# Tuning a minibinder against a DUF4406 protein

The target is a DUF4406 domain-containing protein: MDIKKIYISGKITGLPVREAIAKFRSAAEKIRRFGFEPVSPFDNGLPLEADWAEHIGKDISLLLRCDAIYLLDDYEKSEGARIELCIALHRRMPVFMNVRPKLGFFSVQTFEDYDKEKV

The starting design is a 78-residue minibinder: QLSVSEQFEEYKEEFEELADEYGPEKGAEIFVEEKNQEADEMGYDDSYETEEGFKLDIVFSMLSVYIAEFLEDYRASQ

This is the structural model for those sequences.
């Protein structure tokens, strides 16, 4: 299993636009600095003002072409990020976030299962 | 410095040796406990702030998927 493209998942809707852009840009810069290719929903090719359904549809398309999903710490508060996590779990994609490394997501199949297994 | 892929392969071999010696389920339990204890002893709370911690987080997520599939295959064969 080779990891090259990493999708960034987190809250966008309901945040000030500049704050959301900065948050995703910061995550992308870190991913790139450590030698991986970041994939951000802000680079999905849609106008910022496109509706939510268009965004989530395109974002899922981007996610499905990635090797892993990187969860931002506000993912639980985002309908889009929770949908993306469910898809990643169903697809058996590696899931990681900015907490300490923890091994033990055996047989995780739902968002609820993932939430129970993280520390 | 090992790549994420190389680190994953080394840990995978370690897991497979434990699975061979103790059986898949007990071997996985031992492996998971040992790796989490080692990671805890290193004191990573913001693992992605260093290259090593960031890569280890990815490697552990890859192992979690591999072990889950390994155990599913084993159980299906019983």
């Amino acid at each position: 299993m080779d990891i090259k493209k990493i999708y960034i998942s987190g809250k966008i809707t309901g945040l000030p636009v500049r704050e959301a852009i900065a948050k995703f840009r910061s995550a992308a810069e870190k991913i790139r600095r450590f030698g991986f290719e970041p994939v951000s929903p802000f680079d999905n090719g849609l106008p910022l003002e496109a509706d939510w359904a268009e965004h989530i549809g395109k974002d899922i398309s981007l996610l499905l072409r990635c090797d892993a999903i990187y969860l931002l710490d506000d993912y639980e508060k985002s309908e889009g990020a929770r949908i993306e996590l469910c898809i990643a779990l169903h697809r058996r994609m590696p899931v990681f976030m900015n907490v300490r490394p923890k091994l033990g997501f055996f047989s995780v199949q739902t968002f609820e299962d993932y939430d129970k297994e993280k520390v | 410095q090992l790549s994420v892929s190389e680190q994953f392969e080394e840990y995978k071999e370690e897991f497979e040796e434990l699975a061979d010696e103790y059986g898949p389920e007990k071997g996985a339990e031992i492996f998971v406990e040992e790796k989490n204890q080692e990671a805890d002893e290193m004191g990573y709370d913001d693992s992605y702030e260093t290259e090593e911690g960031f890569k280890l987080d990815i490697v552990f997520s890859m192992l979690s998927v591999y072990i889950a599939e390994f155990l599913e295959d084993y159980r299906a064969s019983q």

The site combines a hydrophobic patch (target Ile3, Ile31, Phe34, Phe36 and Phe96) with a long loop running from Arg92 to Phe106. The binder lays its third helix across both, while its second helix meets target Leu103. Target Lys30, Arg92 and Arg100 form salt bridges with acidic binder residues.

All structures and binding outcomes here come from prediction, not experiment. Each design makes its swaps in the working design, the best binder so far, and is compared with it.

## 1. Ile58Phe and Glu72Asp

Computed binding goes down sharply. Both positions are on helix 3, where Ile58 nestles among target Ile3, Phe36 and Phe96, and Glu72 pairs with target Arg92. A ring may crowd the patch, and the shorter Asp may fall short of the arginine, but the variant cannot be placed reliably enough to tell.

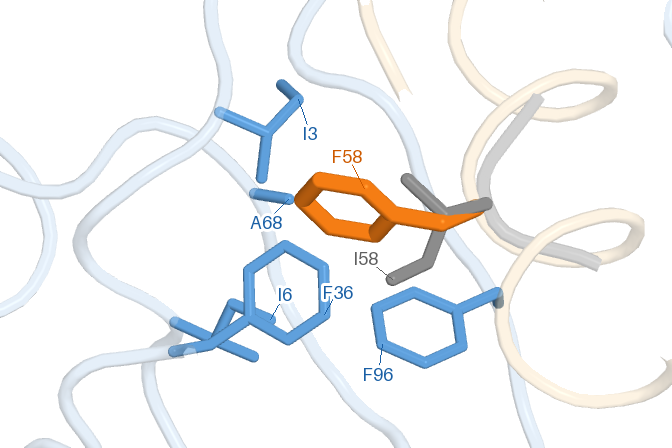
Ile58Phe overlaid on the earlier pose near target Ile3, Phe36 and Phe96, with the old side chain gray, the new one orange and target residues blue. Throughout, dashed lines are the polar contacts of just the one model drawn; the description keeps to bonds found in a majority of the models.

## 2. Asp45Glu and Met62Phe

This pair is predicted to destabilize the complex severely, leaving its geometry uncertain. Loop residue Asp45 only grazes target Val99 and Arg100, whereas Met62 on helix 3 fits against target Met1, Ile3 and Pro94. Replacing that flexible chain with a rigid ring is the likelier problem.

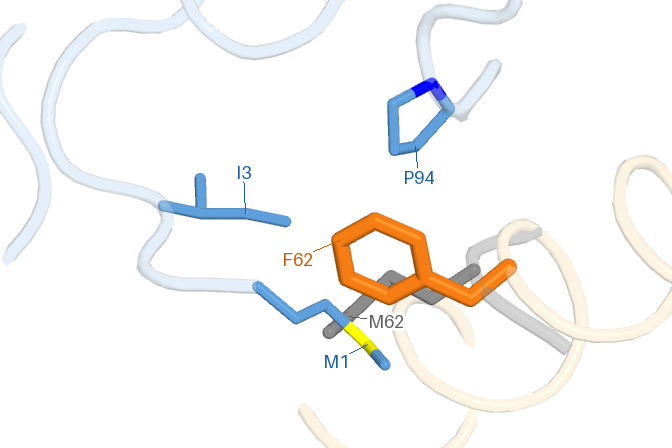
Met62Phe beside target Met1, Ile3 and Pro94.

## 3. Tyr44Phe and Tyr48Phe

The modelled interaction gets much weaker, and no dependable pose emerges. In the binder's loop, Tyr44 rests on target Pro101, and Tyr48 on target Lys30 and Asn98. Each swap removes only a hydroxyl, so those contacts do not readily explain so large a loss.

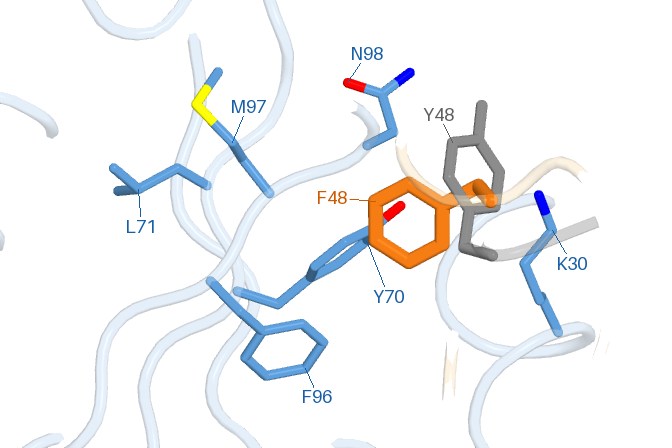
Tyr48Phe overlaid on the earlier pose near target Lys30, Tyr70, Met97 and Asn98.

## 4. Ala39Gly and Asp45Gly

Computed binding stays about level, and neither swap is kept. Ala39 on helix 2 brushes target Pro101, and Asp45 in the loop brushes target Val99 and Arg100. The glycines make no lasting contact, which suggests these side chains contribute little.

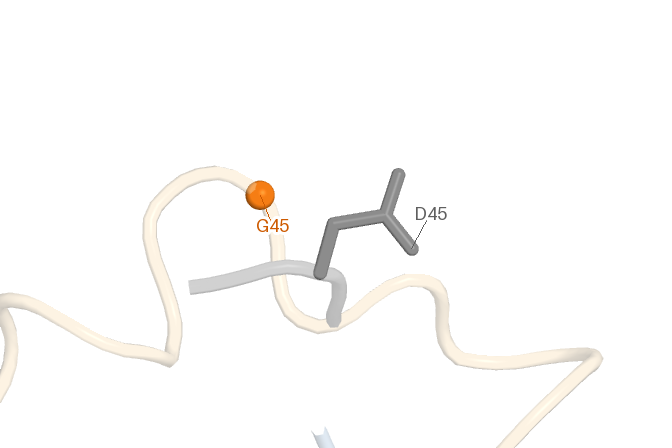
Asp45Gly, with the old binder overlaid on the new pose and no target residue near enough to draw.

## 5. Ser64Glu and Ala68Gly

These helix 3 swaps are computed to be favorable, and both enter the working design. Ser64 hydrogen-bonds to the backbone of target Gly104. Glu64 keeps that bond and also lies along target Leu103, Gly104 and Phe106, while binder Val65 picks up target Pro94. Position 68 only skims target Phe106 before and after. The longer reach of Glu may help, though the swaps are not tested separately.

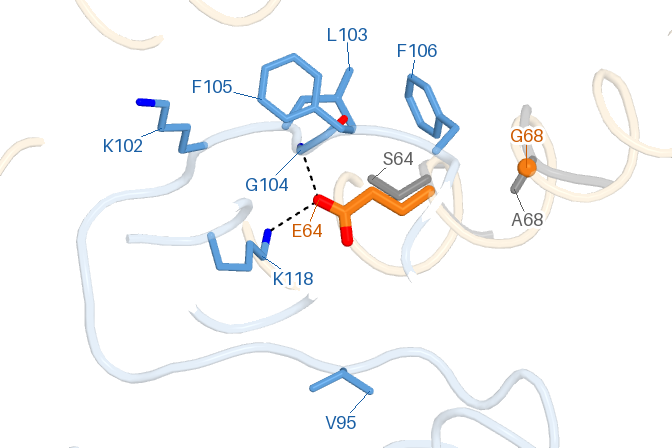
Ser64Glu and Ala68Gly beside target Leu103, Gly104 and Phe106.

## 6. Glu49Phe and Val65Phe

Computed binding falls steeply, and the binder's placement becomes unclear. Loop residue Glu49 has a salt bridge to target Lys30 that Phe cannot make. On helix 3, Val65 sits against target Arg92 and Pro94, where a ring may not fit.

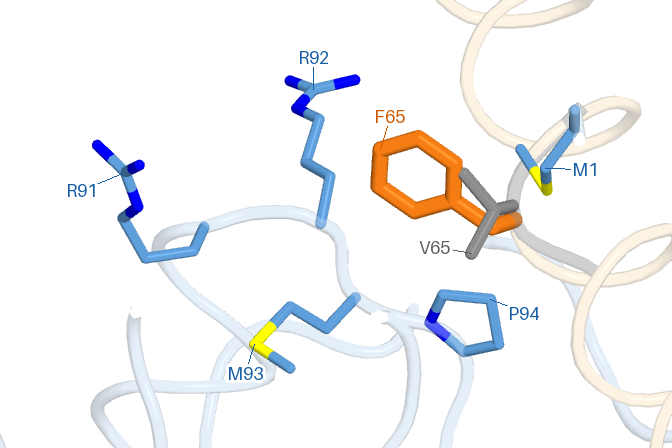
Val65Phe overlaid on the earlier pose near target Arg92, Met93 and Pro94.

## 7. Phe54His and Glu64Gln

The pair is computed to be strongly unfavorable, with no trustworthy pose. Phe54 on helix 3 is surrounded by target Lys30, Ile31, Phe34, Phe36, Tyr70 and Phe96, a largely nonpolar setting that probably suits His poorly. Gln64 looks milder, since it removes a charge but keeps the length that reaches target Leu103 and Phe106.

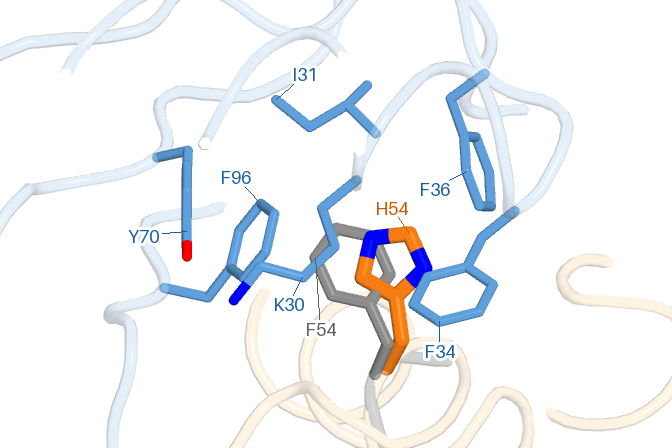
Phe54His overlaid on the earlier pose among target Ile31, Phe34, Phe36, Tyr70 and Phe96.

## 8. Glu51Tyr and Gly53His

The modelled interaction weakens greatly. Early in helix 3, Glu51 leans on target Phe34 and Gly53 lightly touches target Pro101. Both swaps add a ring near the target, so crowding is plausible, but the new pose is too uncertain to confirm it.

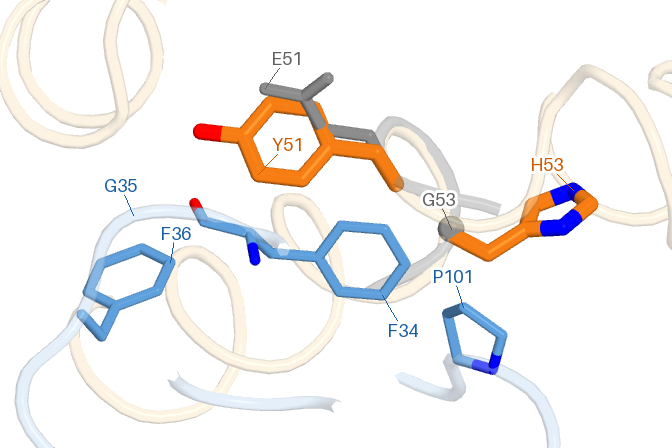
Glu51Tyr and Gly53His overlaid on the earlier pose near target Phe34, Phe36 and Pro101.

## 9. Phe8Ile and Asp57Gly

Computed binding drops a long way. Position 8 on helix 1 has no consistent target contact with either residue. On helix 3, Asp57 lies against target Phe96 and Pro101, which Gly hardly reaches. Binder Val4 and Ser5 also lose their hold on target Phe36 and Met1, although Phe54 and Glu64 gain contacts. Glycine may leave a gap and loosen the helix.

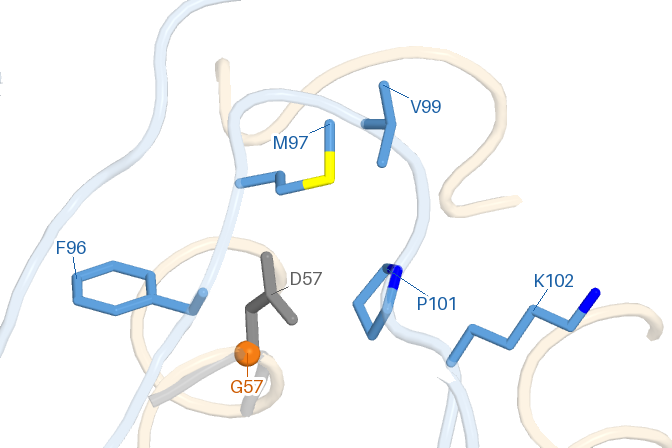
Asp57Gly near target Phe96 and Pro101.

## 10. Asp57Pro and Glu69Leu

These swaps are predicted to destabilize the complex greatly, and no clear binding geometry remains. Proline lacks the backbone NH a helix needs, so it may distort helix 3 where it meets target Phe96 and Pro101. Farther along, Leu cannot replace the salt bridge from Glu69 to target Arg92.

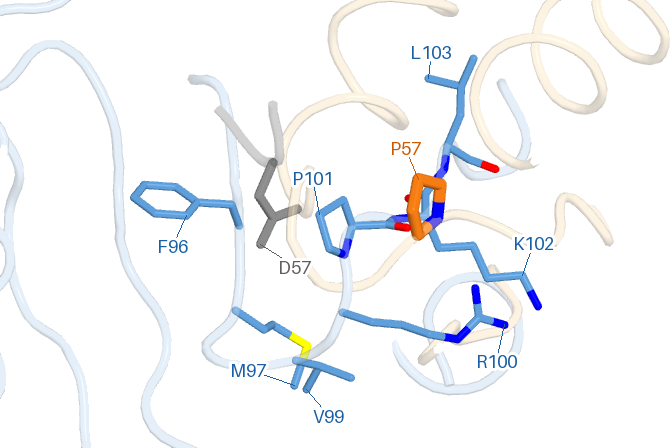
Asp57Pro overlaid on the earlier pose near target Phe96, Val99 and Pro101.

## 11. Ser5Leu and Asp57Glu

The modelled interaction gets weaker. On helix 1, Ser5 hydrogen-bonds to target Asp2 and the Met1 backbone, while Leu merely rests against Asp2. Glu57 gains hydrogen bonds to the backbone of target Met97, Asn98 and Val99, but leaves Pro101. Binder Phe54 and Ser61 also lose target Tyr70 and Val95, respectively. The new bonds apparently do not repay these losses.

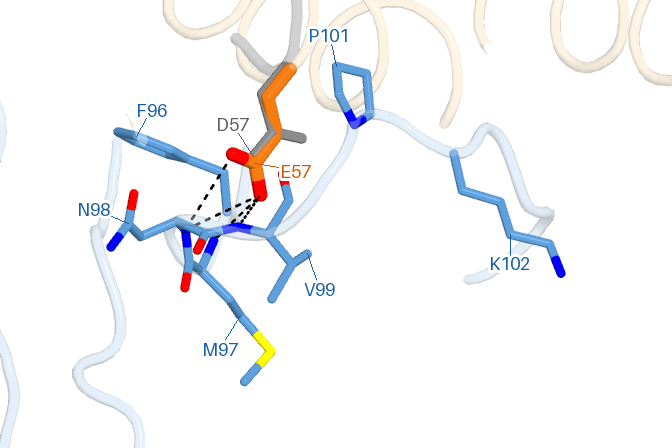
Asp57Glu beside target Phe96, Met97, Asn98, Val99 and Pro101.

## 12. Glu69Ala and Leu71Met

Computed binding is essentially unchanged, so the working design stands. Late in helix 3, Ala69 gives up the salt bridge to target Arg92, and Met71 loses the contact Leu made with target Phe106. Binder Phe54 also slips from target Tyr70. These contacts seem dispensable, which points toward proline as the main trouble in design 10.

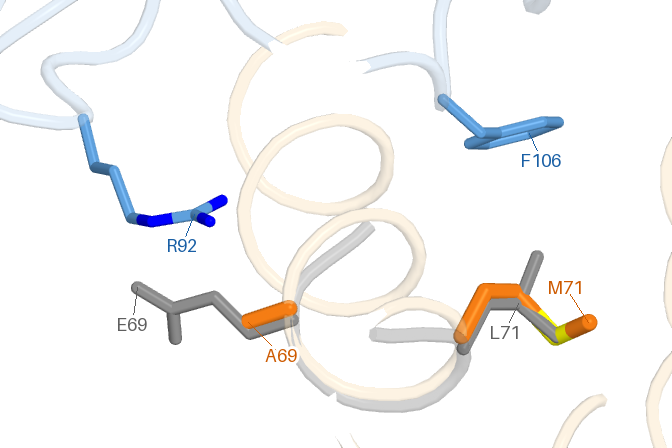
Glu69Ala and Leu71Met with target Arg92 and Phe106.

## 13. Tyr48Asp and Ser61Ala

This pair is predicted to stabilize the complex, and both swaps carry forward. In the working design's loop, Tyr48 touches target Tyr70 and the stretch from Met97 to Pro101, hydrogen-bonding to its backbone. Asp48 keeps none of this, so its contacts do not explain the gain. Ala61 sits on target Pro94 and Val95 as Ser did, and binder Val4 gains target Ile3. Alanine may suit both helix 3 and those nonpolar neighbors better.

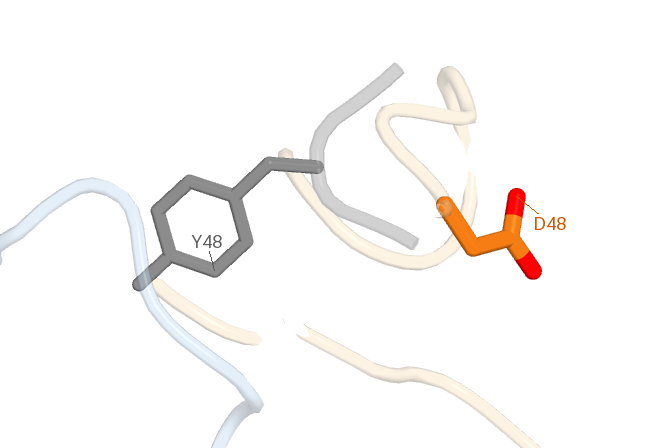
Tyr48Asp, with the old binder overlaid on the new pose and no target residue close enough to show.

## 14. Glu49Asp and Asp57Asn

Computed binding goes up, and the working design takes both swaps. Loop residue Glu49 by now only grazes target Lys30 and Phe34, whereas Asp49 forms a salt bridge with Lys30. Asn57 stays against target Phe96 and Pro101 and adds hydrogen bonds to the backbone of Met97 and Val99. Binder Asp46 also gains a backbone-to-backbone bond with target Arg100.

Unlike Asp, Asn can donate hydrogen bonds, and unlike the longer Glu in design 11, it keeps Pro101. That may explain its fit, though Asp49 could share the credit.

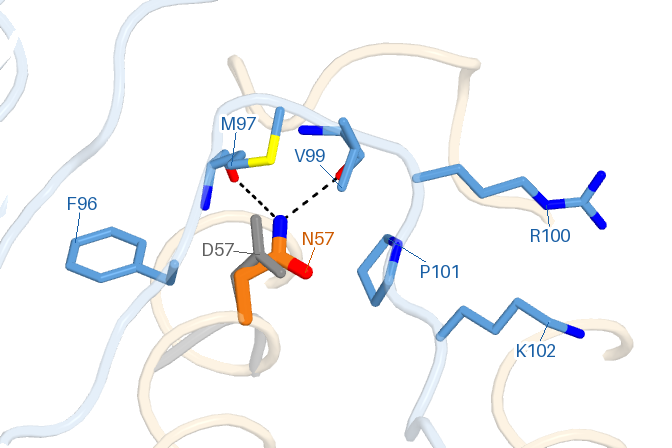
Asp57Asn beside target Phe96, Met97, Val99 and Pro101.

## 15. Thr50Ile and Leu71Trp

The pair is computed to be unfavorable. In the loop, position 50 trades a faint contact with target Phe34 for one with Lys30. On helix 3, position 71 does likewise, from target Phe106 to Ser107. Some contacts appear elsewhere, including a salt bridge from binder Glu51 to target Arg33, but binder Ser5, Asp46 and Asp48 lose hydrogen bonds to target Met1, Arg100 and Asn98, respectively. The added bulk may unsettle the fit while burying little.

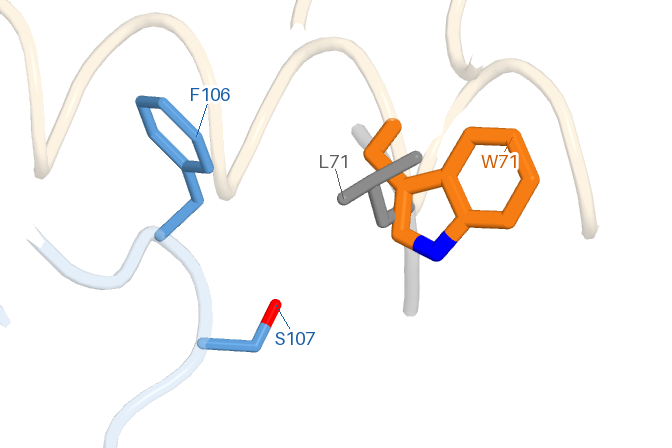
Leu71Trp near target Phe106 and Ser107.

## 16. Glu64Phe and Gly68Asn

The modelled interaction holds roughly steady, and the swaps are left behind. On helix 3, Phe64 loses the hydrogen bond to target Gly104 and exchanges Leu103 and Phe106 for Phe105 and Val108. Asn68 only brushes target Phe105, Val108 and Gln109. Binder Tyr44 and Asp48 gain hydrogen bonds to target Arg100 and Tyr70, respectively. Gains and losses seem to cancel.

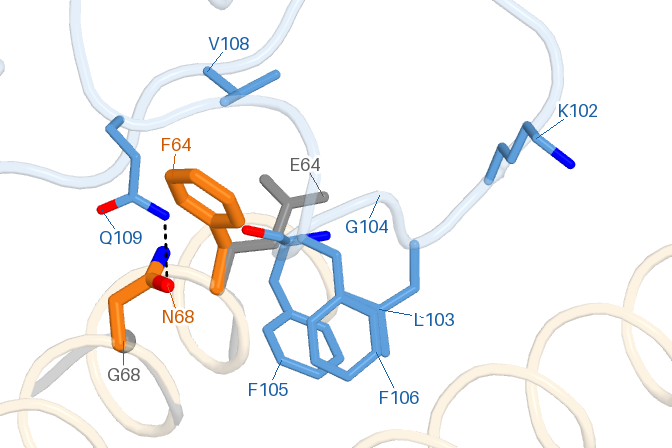
Glu64Phe and Gly68Asn near target Gly104, Phe105, Val108 and Gln109.

## 17. Phe54Tyr and Lys55Gln

Computed binding goes down dramatically, and the pose cannot be resolved. On helix 3, Phe54 fills the hydrophobic patch and Lys55 lies across target Phe36. Tyr may push a hydroxyl into a snug nonpolar space, echoing the polar His in design 7, although Gln55 could also contribute.

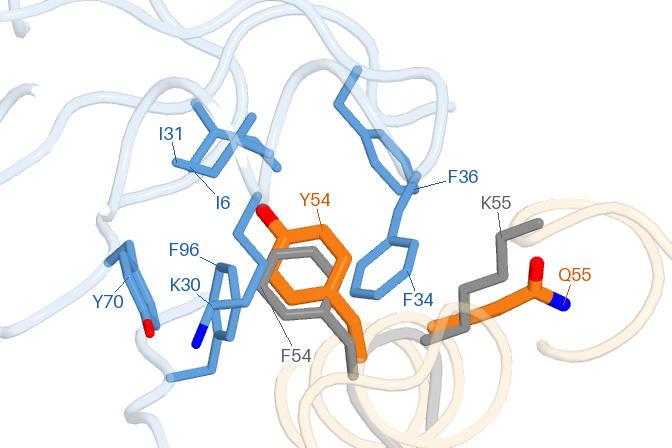
Phe54Tyr and Lys55Gln overlaid on the earlier pose near target Ile31, Phe34, Phe36 and Phe96.

## What this target wants

The best binder overall is design 14: QLSVSEQFEEYKEEFEELADEYGPEKGAEIFVEEKNQEADEMGYDDSDDTEEGFKLNIVFAMLEVYIGEFLEDYRASQ

It carries Tyr48Asp, Glu49Asp, Asp57Asn, Ser61Ala, Ser64Glu and Ala68Gly. Its predicted binding is far stronger than the starting design's, and its interface is modelled with confidence.

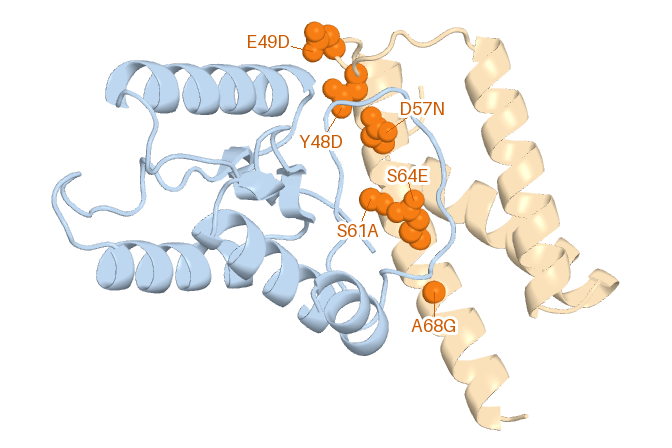
The final complex, with the target pale blue, the binder pale orange and side chains that differ from the start as orange spheres.

Because every swap came with a partner, the lessons for single positions are inferences. The predictions favor a closely fitted nonpolar face on helix 3: Phe54 and Ile58 in the patch around target Phe36 and Phe96, then Ala61, Met62 and Val65 around target Pro94. Helix 2 supports it by covering target Leu103 with Phe31, Val32, Lys35 and Asn36.

Around that core, they favor polar side chains of matching reach: Asn57 for the target's loop backbone, Asp49 for target Lys30 and Glu64 for target Gly104, although Phe64 with Asn68 does about as well. Position 48 does not need its ring, and positions 39, 45, 69 and 71 appear tolerant of some change.

The predictions argue against polar rings at 54, new rings at 51, 53, 58, 62 or 65, and Gly, Pro or Glu at 57. Here, fitting the available space appears to matter more than adding bulk.